# Side-chain swaps in a nanobody against an HxlR family regulator

Target, a bacterial HxlR family transcriptional regulator: MTDPSTFRSHCPTNYALEHFGDRWTLLIIRDLLFLEKQYFREFLSGEEAISTNILSDRLKKMEKDGLIAHRSDPADARRQVYLLTDKGIDLARIMVEINRWSAKHDPFTDVPPDYARRVEEDFESVIAQAVARARAKL

Starting nanobody: QVQLVESGGGLVRTGGSLRLSCAASGSTFSSRQMKWYRQAPGLQREWIATILSSGRTFYASSVEGRFTGSRENEETVYLYLNNLEPEDTAVYYCEVTFSGGFVKYWGQGTQVTVSS

A model of the two together, with the target as the first chain:
């Protein structure tokens, strides 16, 4: 866990920036929470093209910050499985709100043509299912 | 409304090959990454391949060197399965996701059965 006494301040906005104020951490949260990625190789396979060095550094920092943990894969002890902690899972609603803001403002958004209707009708259910899946892995 | 249909599965002997297809409505795969998964009875779903919008591919270690993914066009992607083993027996699915992963589509899958 990162020592909070080294934070620039304990303003809630700054606390959040100390955890995910870079361009990669929220993408890894997205991958764990919604894309159900669990392996290092999977995180490398994103459209944003994260490098192995950056990914390794971010995973270490996220683990120190208490957002993720890892363990040996029960099906293959040679592989490490990454998972969100309860602290990391608490970001689910924030991630959804960021996506809503982005879809509203980006004319080139990747949202399907019928996104607003379908996703708004099931929005809370998508969050709840993602949270439940992530909690089940703990 | 996105619909995906996987096909090309079947029964093959160990060492055999298959080509799986994933057909989508409209231009679903245009500018989109897509993934292949498989699920054997009683096991959790296993990611096996990602094909980025650029055409670049990534594979799970369990299939790297044996499986090859490719894009045919805006509506169709393939997964070539070579040197099949009984452990590859599973239902194979393709998946596309939107909006950071909370809008997902996949079909009913195609069965691959590899006999000894």
């Amino acid at each position: 866990m990162t020592d909070p006494s080294t934070f620039r301040s304990h303003c809630p906005t700054n606390y959040a920036l100390e955890h995910f104020g870079d361009r990669w951490t929220l993408l890894i949260i997205r991958d764990l929470l919604f894309l159900e990625k669990q392996y290092f190789r999977e995180f490398l396979s994103g459209e944003e093209a994260i490098s192995t060095n950056i990914l390794s550094d971010r995973l270490k920092k996220m683990e120190k910050d208490g957002l993720i943990a890892h363990r040996s894969d029960p099906a293959d002890a040679r592989r490490q499985v990454y998972l969100l902690t309860d602290k990391g899972i608490d970001l689910a609603r924030i991630m959804v709100e960021i996506n809503r803001w982005s879809a509203k403002h980006d004319p080139f958004t990747d949202v399907p043509p019928d996104y607003a209707r379908r996703v708004e009708e099931d929005f809370e259910s998508v969050i709840a299912q993602a949270v439940a899946r992530a909690r089940a892995k703990l | 409304q996105v619909q995906l249909v996987e096909s090309g599965g079947g029964l093959v002997r160990t060492g055999g090959s298959l080509r799986l297809s994933c057909a989508a409505s409209g231009s679903t795969f245009s500018s989109r990454q897509m993934k292949w998964y498989r699920q054997a009875p009683g096991l959790q779903r296993e990611w096996i391949a990602t094909i980025l919008s650029s055409g670049r591919t990534f594979y799970a270690s369990s299939v790297e060197g044996r499986f090859t993914g490719s894009r045919e066009n805006e509506e169709t992607v393939y997964l070539y399965l070579n040197n099949l083993e009984p452990e590859d027996t599973a239902v194979y699915y393709c998946e596309v996701t939107f909006s950071g992963g909370f809008v997902k589509y996949w079909g009913q899958g195609t069965q691959v059965t590899v006999s000894s």

The site combines target helices bearing Phe34, Leu35, Arg41, Leu44, Ser45 and Tyr115 with loops bearing Glu36, Glu47, Asp110 and Pro112. The nanobody's CDR2 lies along the target's Arg41 to Glu47 stretch, CDR1 reaches Glu47 and Asp110, and CDR3 covers a largely hydrophobic patch around Phe34 and Tyr115. Numbering is sequential along each chain, not by an antibody scheme.

All structures and outcomes here come from computation, not experiment. Each step is compared with the reference, meaning the best design so far.

## Step 1: alanine in place of Gly101

The modeled complex suggests that alanine in place of Gly101 loosens binding. This CDR3 glycine only grazes the target's Phe34 and Leu35, whereas alanine rests against Val111 and Tyr115 and makes a backbone hydrogen bond to Tyr115. The binder's Lys104 trades its hydrogen bond to the target's Phe34 backbone for contact with Leu35. These contacts do not clearly explain the setback, and the starting design remains the reference.

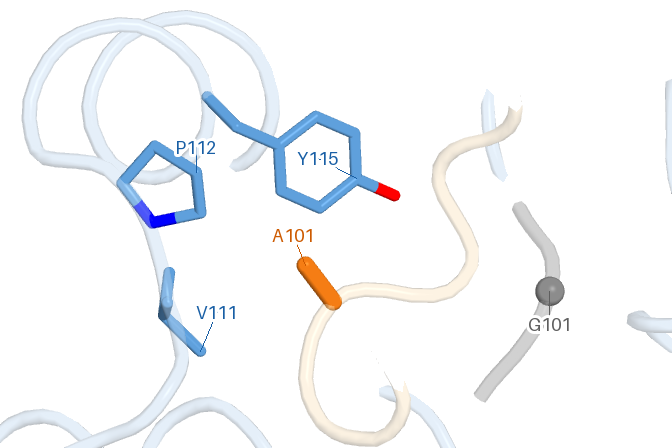
Alanine (orange) in place of Gly101 (gray), with the old binder laid onto the new pose and the target's Val111, Pro112 and Tyr115 in blue. Dashes in these pictures mark polar contacts in a single prediction; some don't hold up in repeat predictions, and the text doesn't count them.

## Step 2: arginine in place of Thr50

Arginine in place of Thr50 appears highly detrimental to predicted binding. The compact CDR2 threonine sits against the target's Ser45, and the arginine variant cannot be placed reliably. A long, charged side chain may simply lack room here. Thr50 stays.

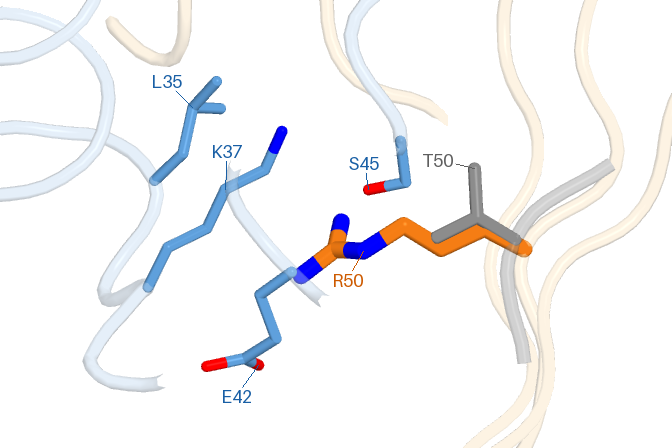
Arginine in place of Thr50, with the target's Leu35, Lys37, Glu42 and Ser45.

## Step 3: asparagine in place of Leu52

If asparagine is introduced in place of Leu52, the predicted verdict is essentially no change. The CDR2 leucine leans on the target's Glu47, while asparagine only brushes Ser45 and Glu47. The binder's Gln33 gains a hydrogen bond to the target's Ser45 backbone, which may offset the lost packing. The swap is not kept.

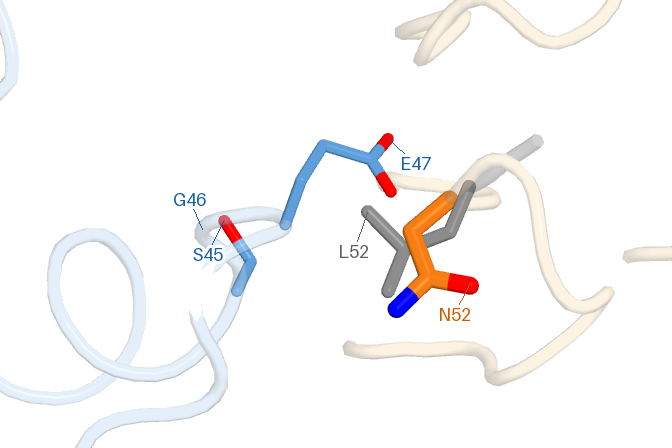
Asparagine in place of Leu52, with the target's Ser45, Gly46 and Glu47.

## Step 4: swaps at Thr50, Leu52, Ser53 and Tyr105

Consider valine in place of Thr50, serine in place of Leu52, proline in place of Ser53 and tryptophan in place of Tyr105, which together worsen predicted binding. No dependable pose emerges, and the set is dropped.

The binder's Ser53 hydrogen bonds to the target's Glu47 through both backbone and side chain, and proline has neither an amide hydrogen nor a hydroxyl to offer. That is a plausible cause, but the residues meeting the target's Ser45 and Glu47 at positions 50 and 52 change too. Tyr105 has no steady contact to lose.

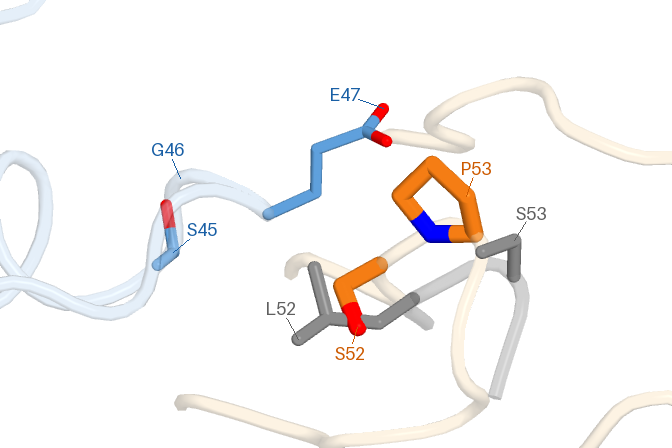
Serine in place of Leu52 and proline in place of Ser53, with the target's Ser45, Gly46 and Glu47.

## Step 5: lysine in place of Phe98

With lysine in place of Phe98, the binder is predicted to bind more loosely. The CDR3 phenylalanine lies against the target's Pro112, a favorable pairing of rings. The lysine variant's pose is uncertain, but a flexible, charged chain is presumably a poor substitute for that flat face. Phe98 stays.

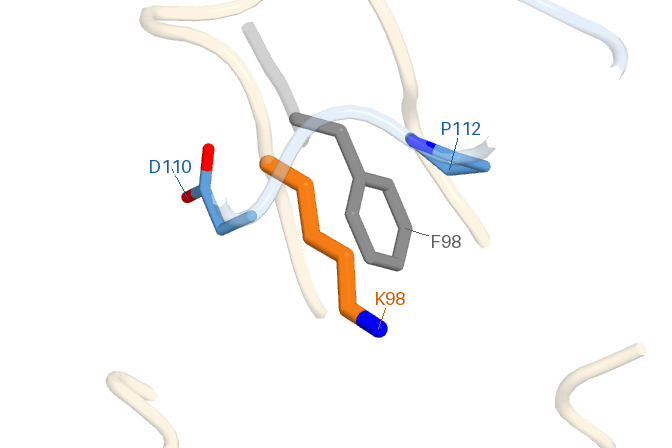
Lysine in place of Phe98, with the target's Asp110 and Pro112.

## Step 6: asparagine in place of Gln33

The binder carrying asparagine in place of Gln33 falls far short of the reference in predicted binding. This CDR1 glutamine nestles against the target's Glu47 and forms a backbone hydrogen bond with it. Asparagine keeps the amide but is a methylene shorter, so reach may matter, though there is no trustworthy pose to check. Gln33 stays.

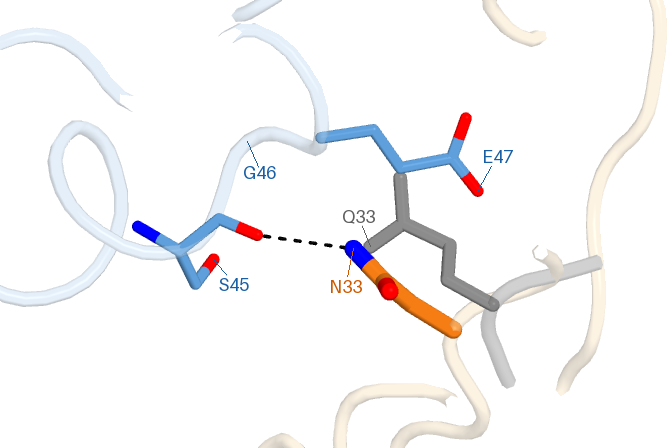
Asparagine in place of Gln33, with the target's Ser45, Gly46 and Glu47.

## Step 7: arginine in place of Leu52

The modeled complex suggests that arginine in place of Leu52 tightens binding greatly. Leucine offers only packing against the target's Glu47. Arginine keeps that, extends to Ala49, and hydrogen bonds to the backbone of Leu44, Ser45 and Gly46. The binder's Arg32 also gains a salt bridge with the target's Asp110.

This is where a target helix gives way to a loop, and carbonyls at the end of a helix make good partners for a guanidinium group. Asparagine is polar too, but probably too short to serve them. This variant becomes the reference.

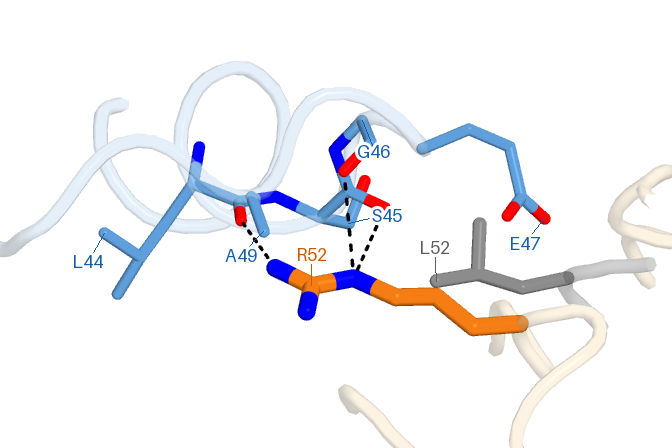
Arginine in place of Leu52, with the target's Leu44, Ser45, Gly46, Glu47 and Ala49.

## Step 8: alanine in place of Gly101, alongside Arg52

Alanine in place of Gly101 now appears inconsequential for predicted binding. It again trades glycine's glancing contacts for the target's Tyr115. The binder's Gly100 gains a backbone hydrogen bond to the target's Asn99, but its Lys104 loses both the Phe34 hydrogen bond and a salt bridge with the target's Glu36. The reference stands, and the contrast with step 1 suggests that this swap's effect depends on its background.

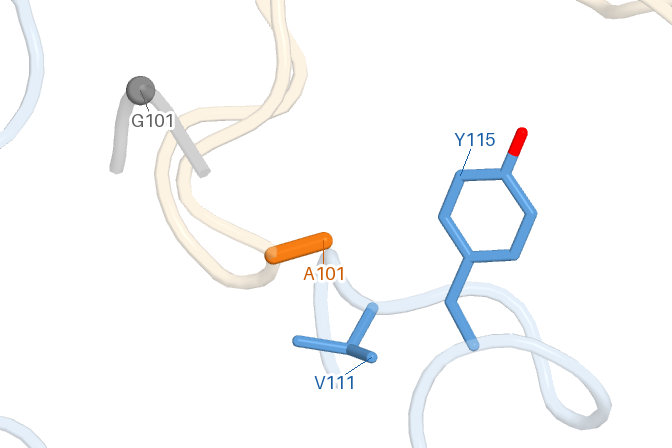
Alanine in place of Gly101, with the old binder laid onto the new pose, beside the target's Val111 and Tyr115.

## Step 9: threonine in place of Ser99

If threonine goes in place of Ser99, predicted binding stays about the same. This CDR3 position keeps its backbone hydrogen bond to the target's Asp110 and, with the extra methyl, gains contact with Val111. The binder's Arg32 meanwhile stops packing against Asp110. It looks like an even trade, and the reference is unchanged.

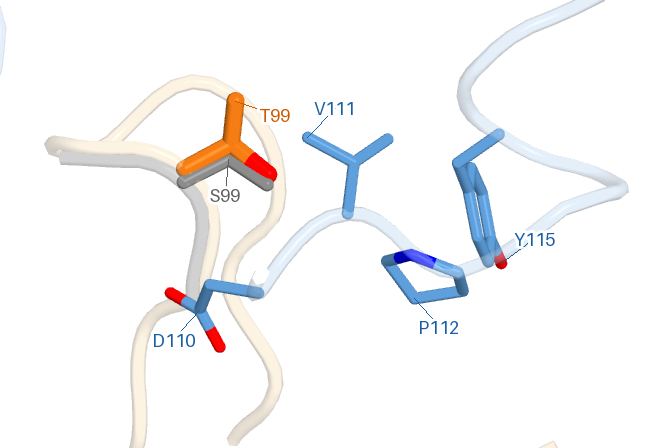
Threonine in place of Ser99, with the target's Asp110, Val111, Pro112 and Tyr115.

## Step 10: swaps at Arg52, Phe58, Tyr59 and Phe102

Take serine in place of Arg52, isoleucine in place of Phe58, phenylalanine in place of Tyr59 and isoleucine in place of Phe102, which together sharply worsen predicted binding. The complex has no convincing pose, and the set is dropped.

Serine cannot match arginine's reach. The binder also gives up the Phe58 ring over the target's Leu44 and Ser45, and the Phe102 ring among Phe34, Val96, Asn99, Tyr115 and Val126. Tyr59 bonds to the target's Arg41 through its backbone, so its hydroxyl may matter less, but the effects cannot be separated.

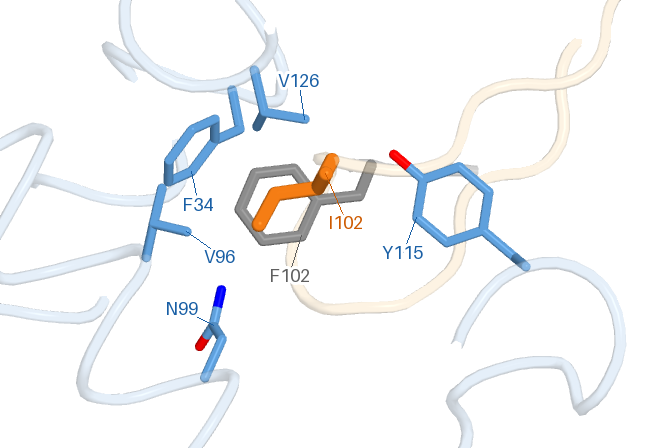
Isoleucine in place of Phe102, with the target's Phe34, Val96, Asn99, Tyr115 and Val126.

## Step 11: swaps at Thr50, Thr57, Ser99 and Gly101

With serine in place of Thr50, valine in place of Thr57, threonine in place of Ser99 and alanine in place of Gly101, the binder is expected to bind tighter. Ser50 meets the target's Ser45 more lightly than threonine does, and position 57 has no steady contact before or after. Thr99 gives up the bond to the target's Asp110 and settles against Leu35, while Ala101 meets Tyr115.

The binder's Arg32 and Gln33 gain hydrogen bonds to the target backbone at Asp110 and Ser45, respectively, though its Lys104 loses the one to Phe34. The CDR3 swaps are each neutral alone in this background, and the others are untested alone, so the credit belongs to the set. It becomes the reference.

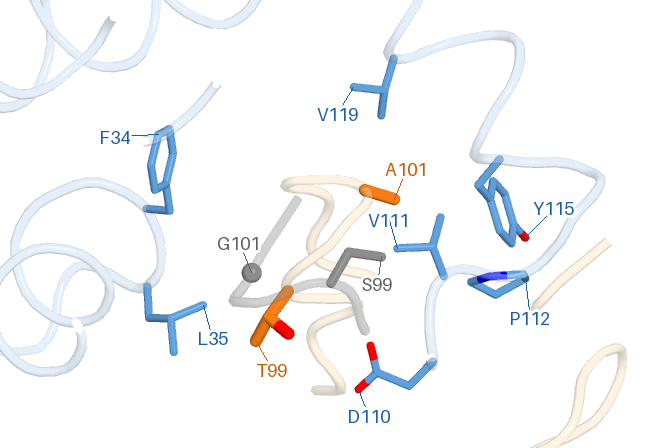
Threonine in place of Ser99 and alanine in place of Gly101, with the target's Phe34, Leu35, Asp110, Val111, Pro112, Tyr115 and Val119.

## Step 12: swaps at Ser31, Phe58, Thr97 and Phe98

A binder with aspartate in place of Ser31, alanine in place of Phe58, serine in place of Thr97 and isoleucine in place of Phe98 badly underperforms the reference in predicted binding. Its placement is unresolved, and none of the swaps is kept.

Aspartate brings negative charge to a position near the target's Glu47 and Asp110. The other swaps shrink side chains that cover the target's Leu44 and Ser45 (Phe58), Leu35 (Thr97), and Pro112 and Tyr115 (Phe98). Repulsion and lost packing could both contribute.

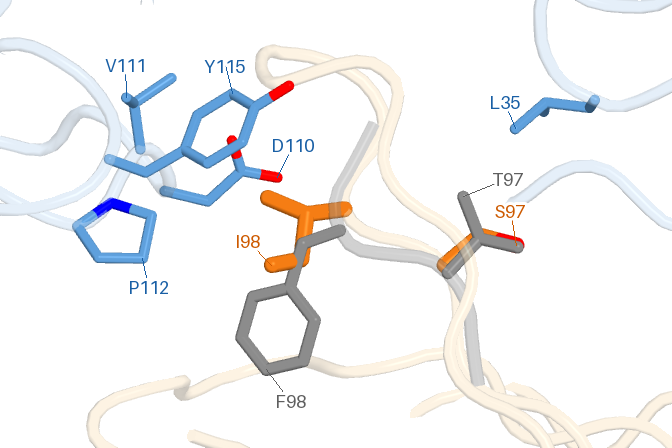
Isoleucine in place of Phe98 and serine in place of Thr97, with the target's Leu35, Asp110, Val111, Pro112 and Tyr115.

## Step 13: swaps at Arg52, Tyr59, Gly100 and Phe102

The modeled complex suggests that tyrosine in place of Arg52, aspartate in place of Tyr59, histidine in place of Gly100 and leucine in place of Phe102 greatly loosen binding. The pose shifts. Tyr52 lies against the target's Lys37, Glu42 and Ser45 and hydrogen bonds to Glu42, abandoning arginine's backbone partners.

Position 59 moves its backbone bond from the target's Arg41 to Arg79, and His100 meets Asp110. Leu102 only skims the target's Asn99 and Val126, where phenylalanine sits firmly against Phe34 and Val126. The new contacts apparently fail to repay those lost, and the reference stands.

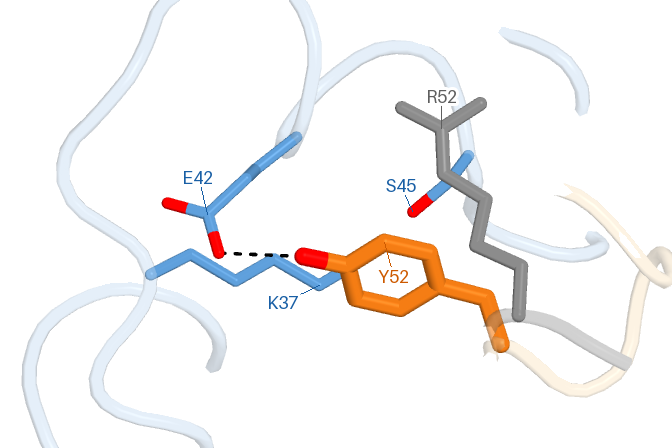
Tyrosine in place of Arg52, with the old binder laid onto the new pose, beside the target's Lys37, Glu42 and Ser45.

## Step 14: methionine in place of Phe58

Methionine in place of Phe58 appears very damaging to predicted binding. It still touches the target's Leu44 and Ser45 from CDR2. However, the binder's framework Trp47 loses contact with the target's Arg41 and Glu42, and its Arg52 loses the bond to the Ser45 backbone. The rigid ring may help seat this side of the interface. Phe58 stays.

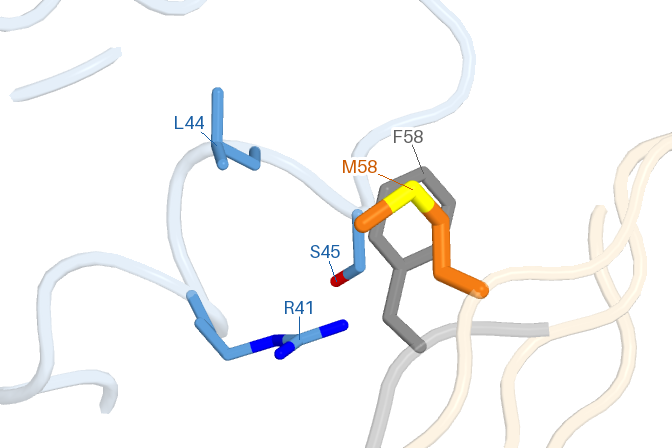
Methionine in place of Phe58, with the target's Arg41, Leu44 and Ser45.

## Step 15: leucine in place of Phe58

If leucine is introduced in place of Phe58, the predicted verdict is severe impairment. Leucine also reaches the target's Leu44 and Ser45, while the binder's Arg32 and Tyr105 lose hydrogen bonds to the target's Asp110 and Tyr115, respectively. The local contacts do not explain so large a drop. Taken with methionine, it suggests that hydrophobicity cannot substitute for the ring's size and shape. Phe58 stays again.

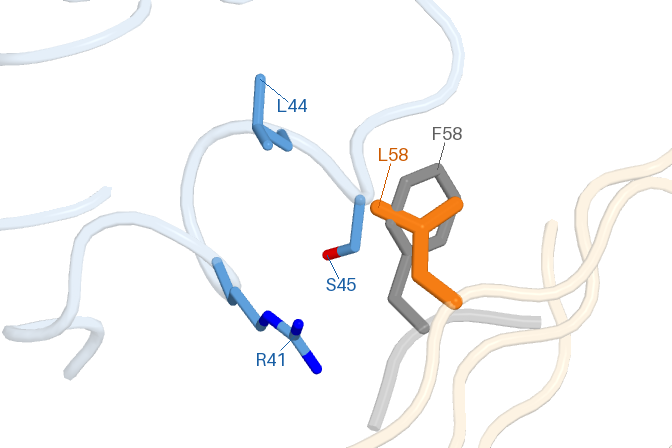
Leucine in place of Phe58, with the target's Arg41, Leu44 and Ser45.

## Step 16: tryptophan in place of Arg32

Consider tryptophan in place of Arg32, which weakens predicted binding. The CDR1 arginine hydrogen bonds to the target's Asp110 backbone, whereas tryptophan finds no lasting partner. The binder's Gln33 and Lys104 also lose bonds to the target's Glu47 and Leu35, respectively. A flexible, positive donor seems better suited to this acidic spot, so Arg32 stays.

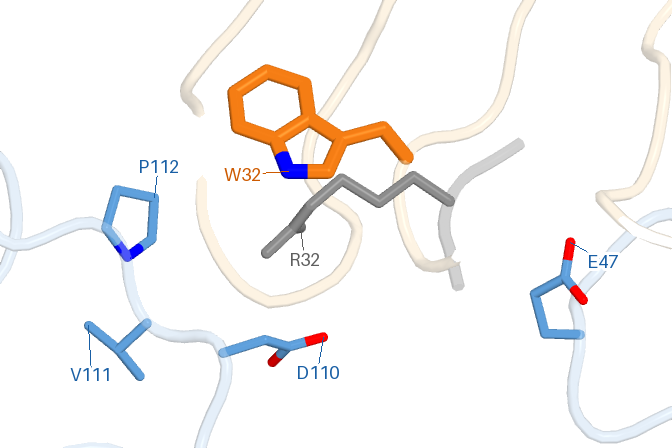
Tryptophan in place of Arg32, with the target's Glu47, Asp110, Val111 and Pro112.

## Step 17: aspartate in place of Ser50

With aspartate in place of Ser50, the binder is expected to bind more loosely. Where serine only grazes the target's Ser45, aspartate presses against it and adds a hydrogen bond, but also puts negative charge near Glu42. The binder's Lys35 gains a salt bridge with that glutamate, and its Tyr105 loses the bond to the target's Tyr115. Repulsion and the cost of burying a charge may outweigh the gains. Ser50 stays.

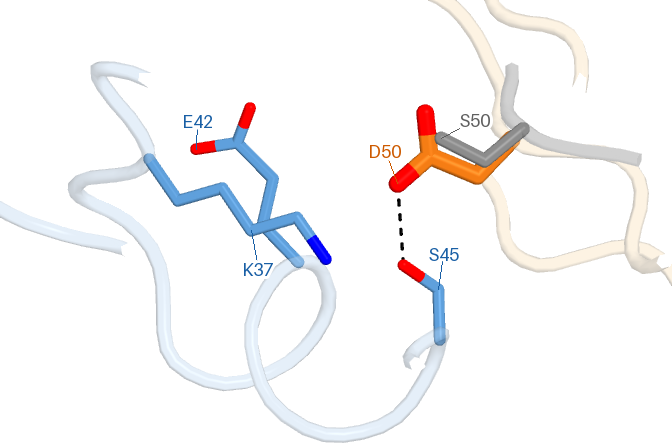
Aspartate in place of Ser50, with the target's Lys37, Glu42 and Ser45.

## Step 18: swaps at Ser31, Arg32, Phe102 and Lys104

The binder carrying alanine in place of Ser31, tyrosine in place of Arg32, serine in place of Phe102 and histidine in place of Lys104 trails the reference by a wide margin in predicted binding. No reliable pose is found, and the set is dropped.

Ser31 contributes little contact, but Arg32 bonds to the target's Asp110, Phe102 covers Phe34 and Val126, and Lys104 engages Leu35 and Glu36. Losing positive charges and a hydrophobic anchor together could explain the result, without singling out any swap.

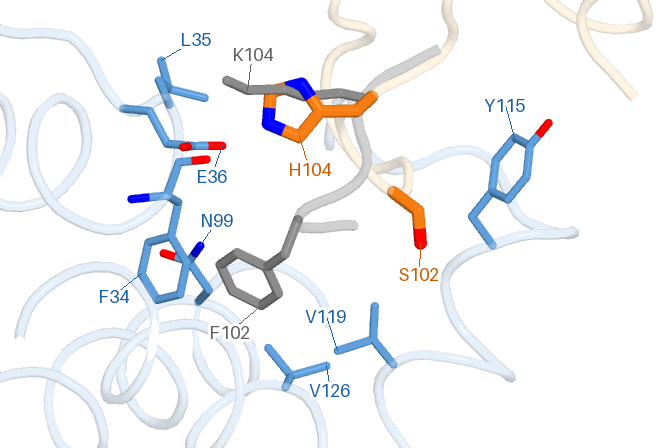
Serine in place of Phe102 and histidine in place of Lys104, laid onto the earlier design's pose, with the target's Phe34, Leu35, Glu36, Asn99, Tyr115, Val119 and Val126.

## What this target wants

The best design comes from step 11 and differs from the start by Ser50, Arg52, Val57, Thr99 and Ala101. Its predicted binding is far better than the starting nanobody's, with moderate confidence in the modeled interface.

Final nanobody: QVQLVESGGGLVRTGGSLRLSCAASGSTFSSRQMKWYRQAPGLQREWIASIRSSGRVFYASSVEGRFTGSRENEETVYLYLNNLEPEDTAVYYCEVTFTGAFVKYWGQGTQVTVSS

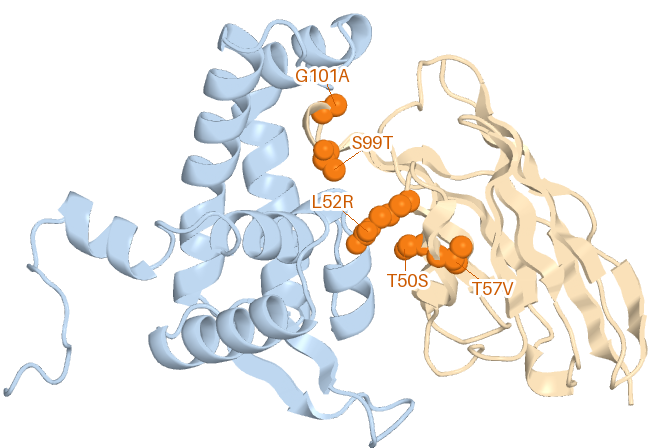
The final complex, with the target pale blue, the binder pale orange and the side chains that differ from the start as orange spheres.

The predictions favor arginine at binder position 52, reaching the target backbone from Leu44 to Gly46, and phenylalanine at 58 over Leu44 and Ser45. Nearby, they favor a small, uncharged residue at 50 and full-length glutamine at 33. The binder's Ser53 supplies hydrogen bonds to the target's Glu47, though it is never tested alone.

Across the site, they favor the binder's Arg32 by the target's Asp110, and its Phe98 against Pro112 and Tyr115. The binder's Phe102 at the hydrophobic patch and Lys104 by the target's Glu36 also look worth keeping, although they change only in groups. Ser50, Val57, Thr99 and Ala101 are supported as a set.

The predictions disfavor charge at binder position 50 or 98, aliphatic substitutes at 58, a shorter amide at 33 and tryptophan at 32. Above all, they favor keeping the aromatic anchors while offering long hydrogen bond donors to the target's exposed backbone.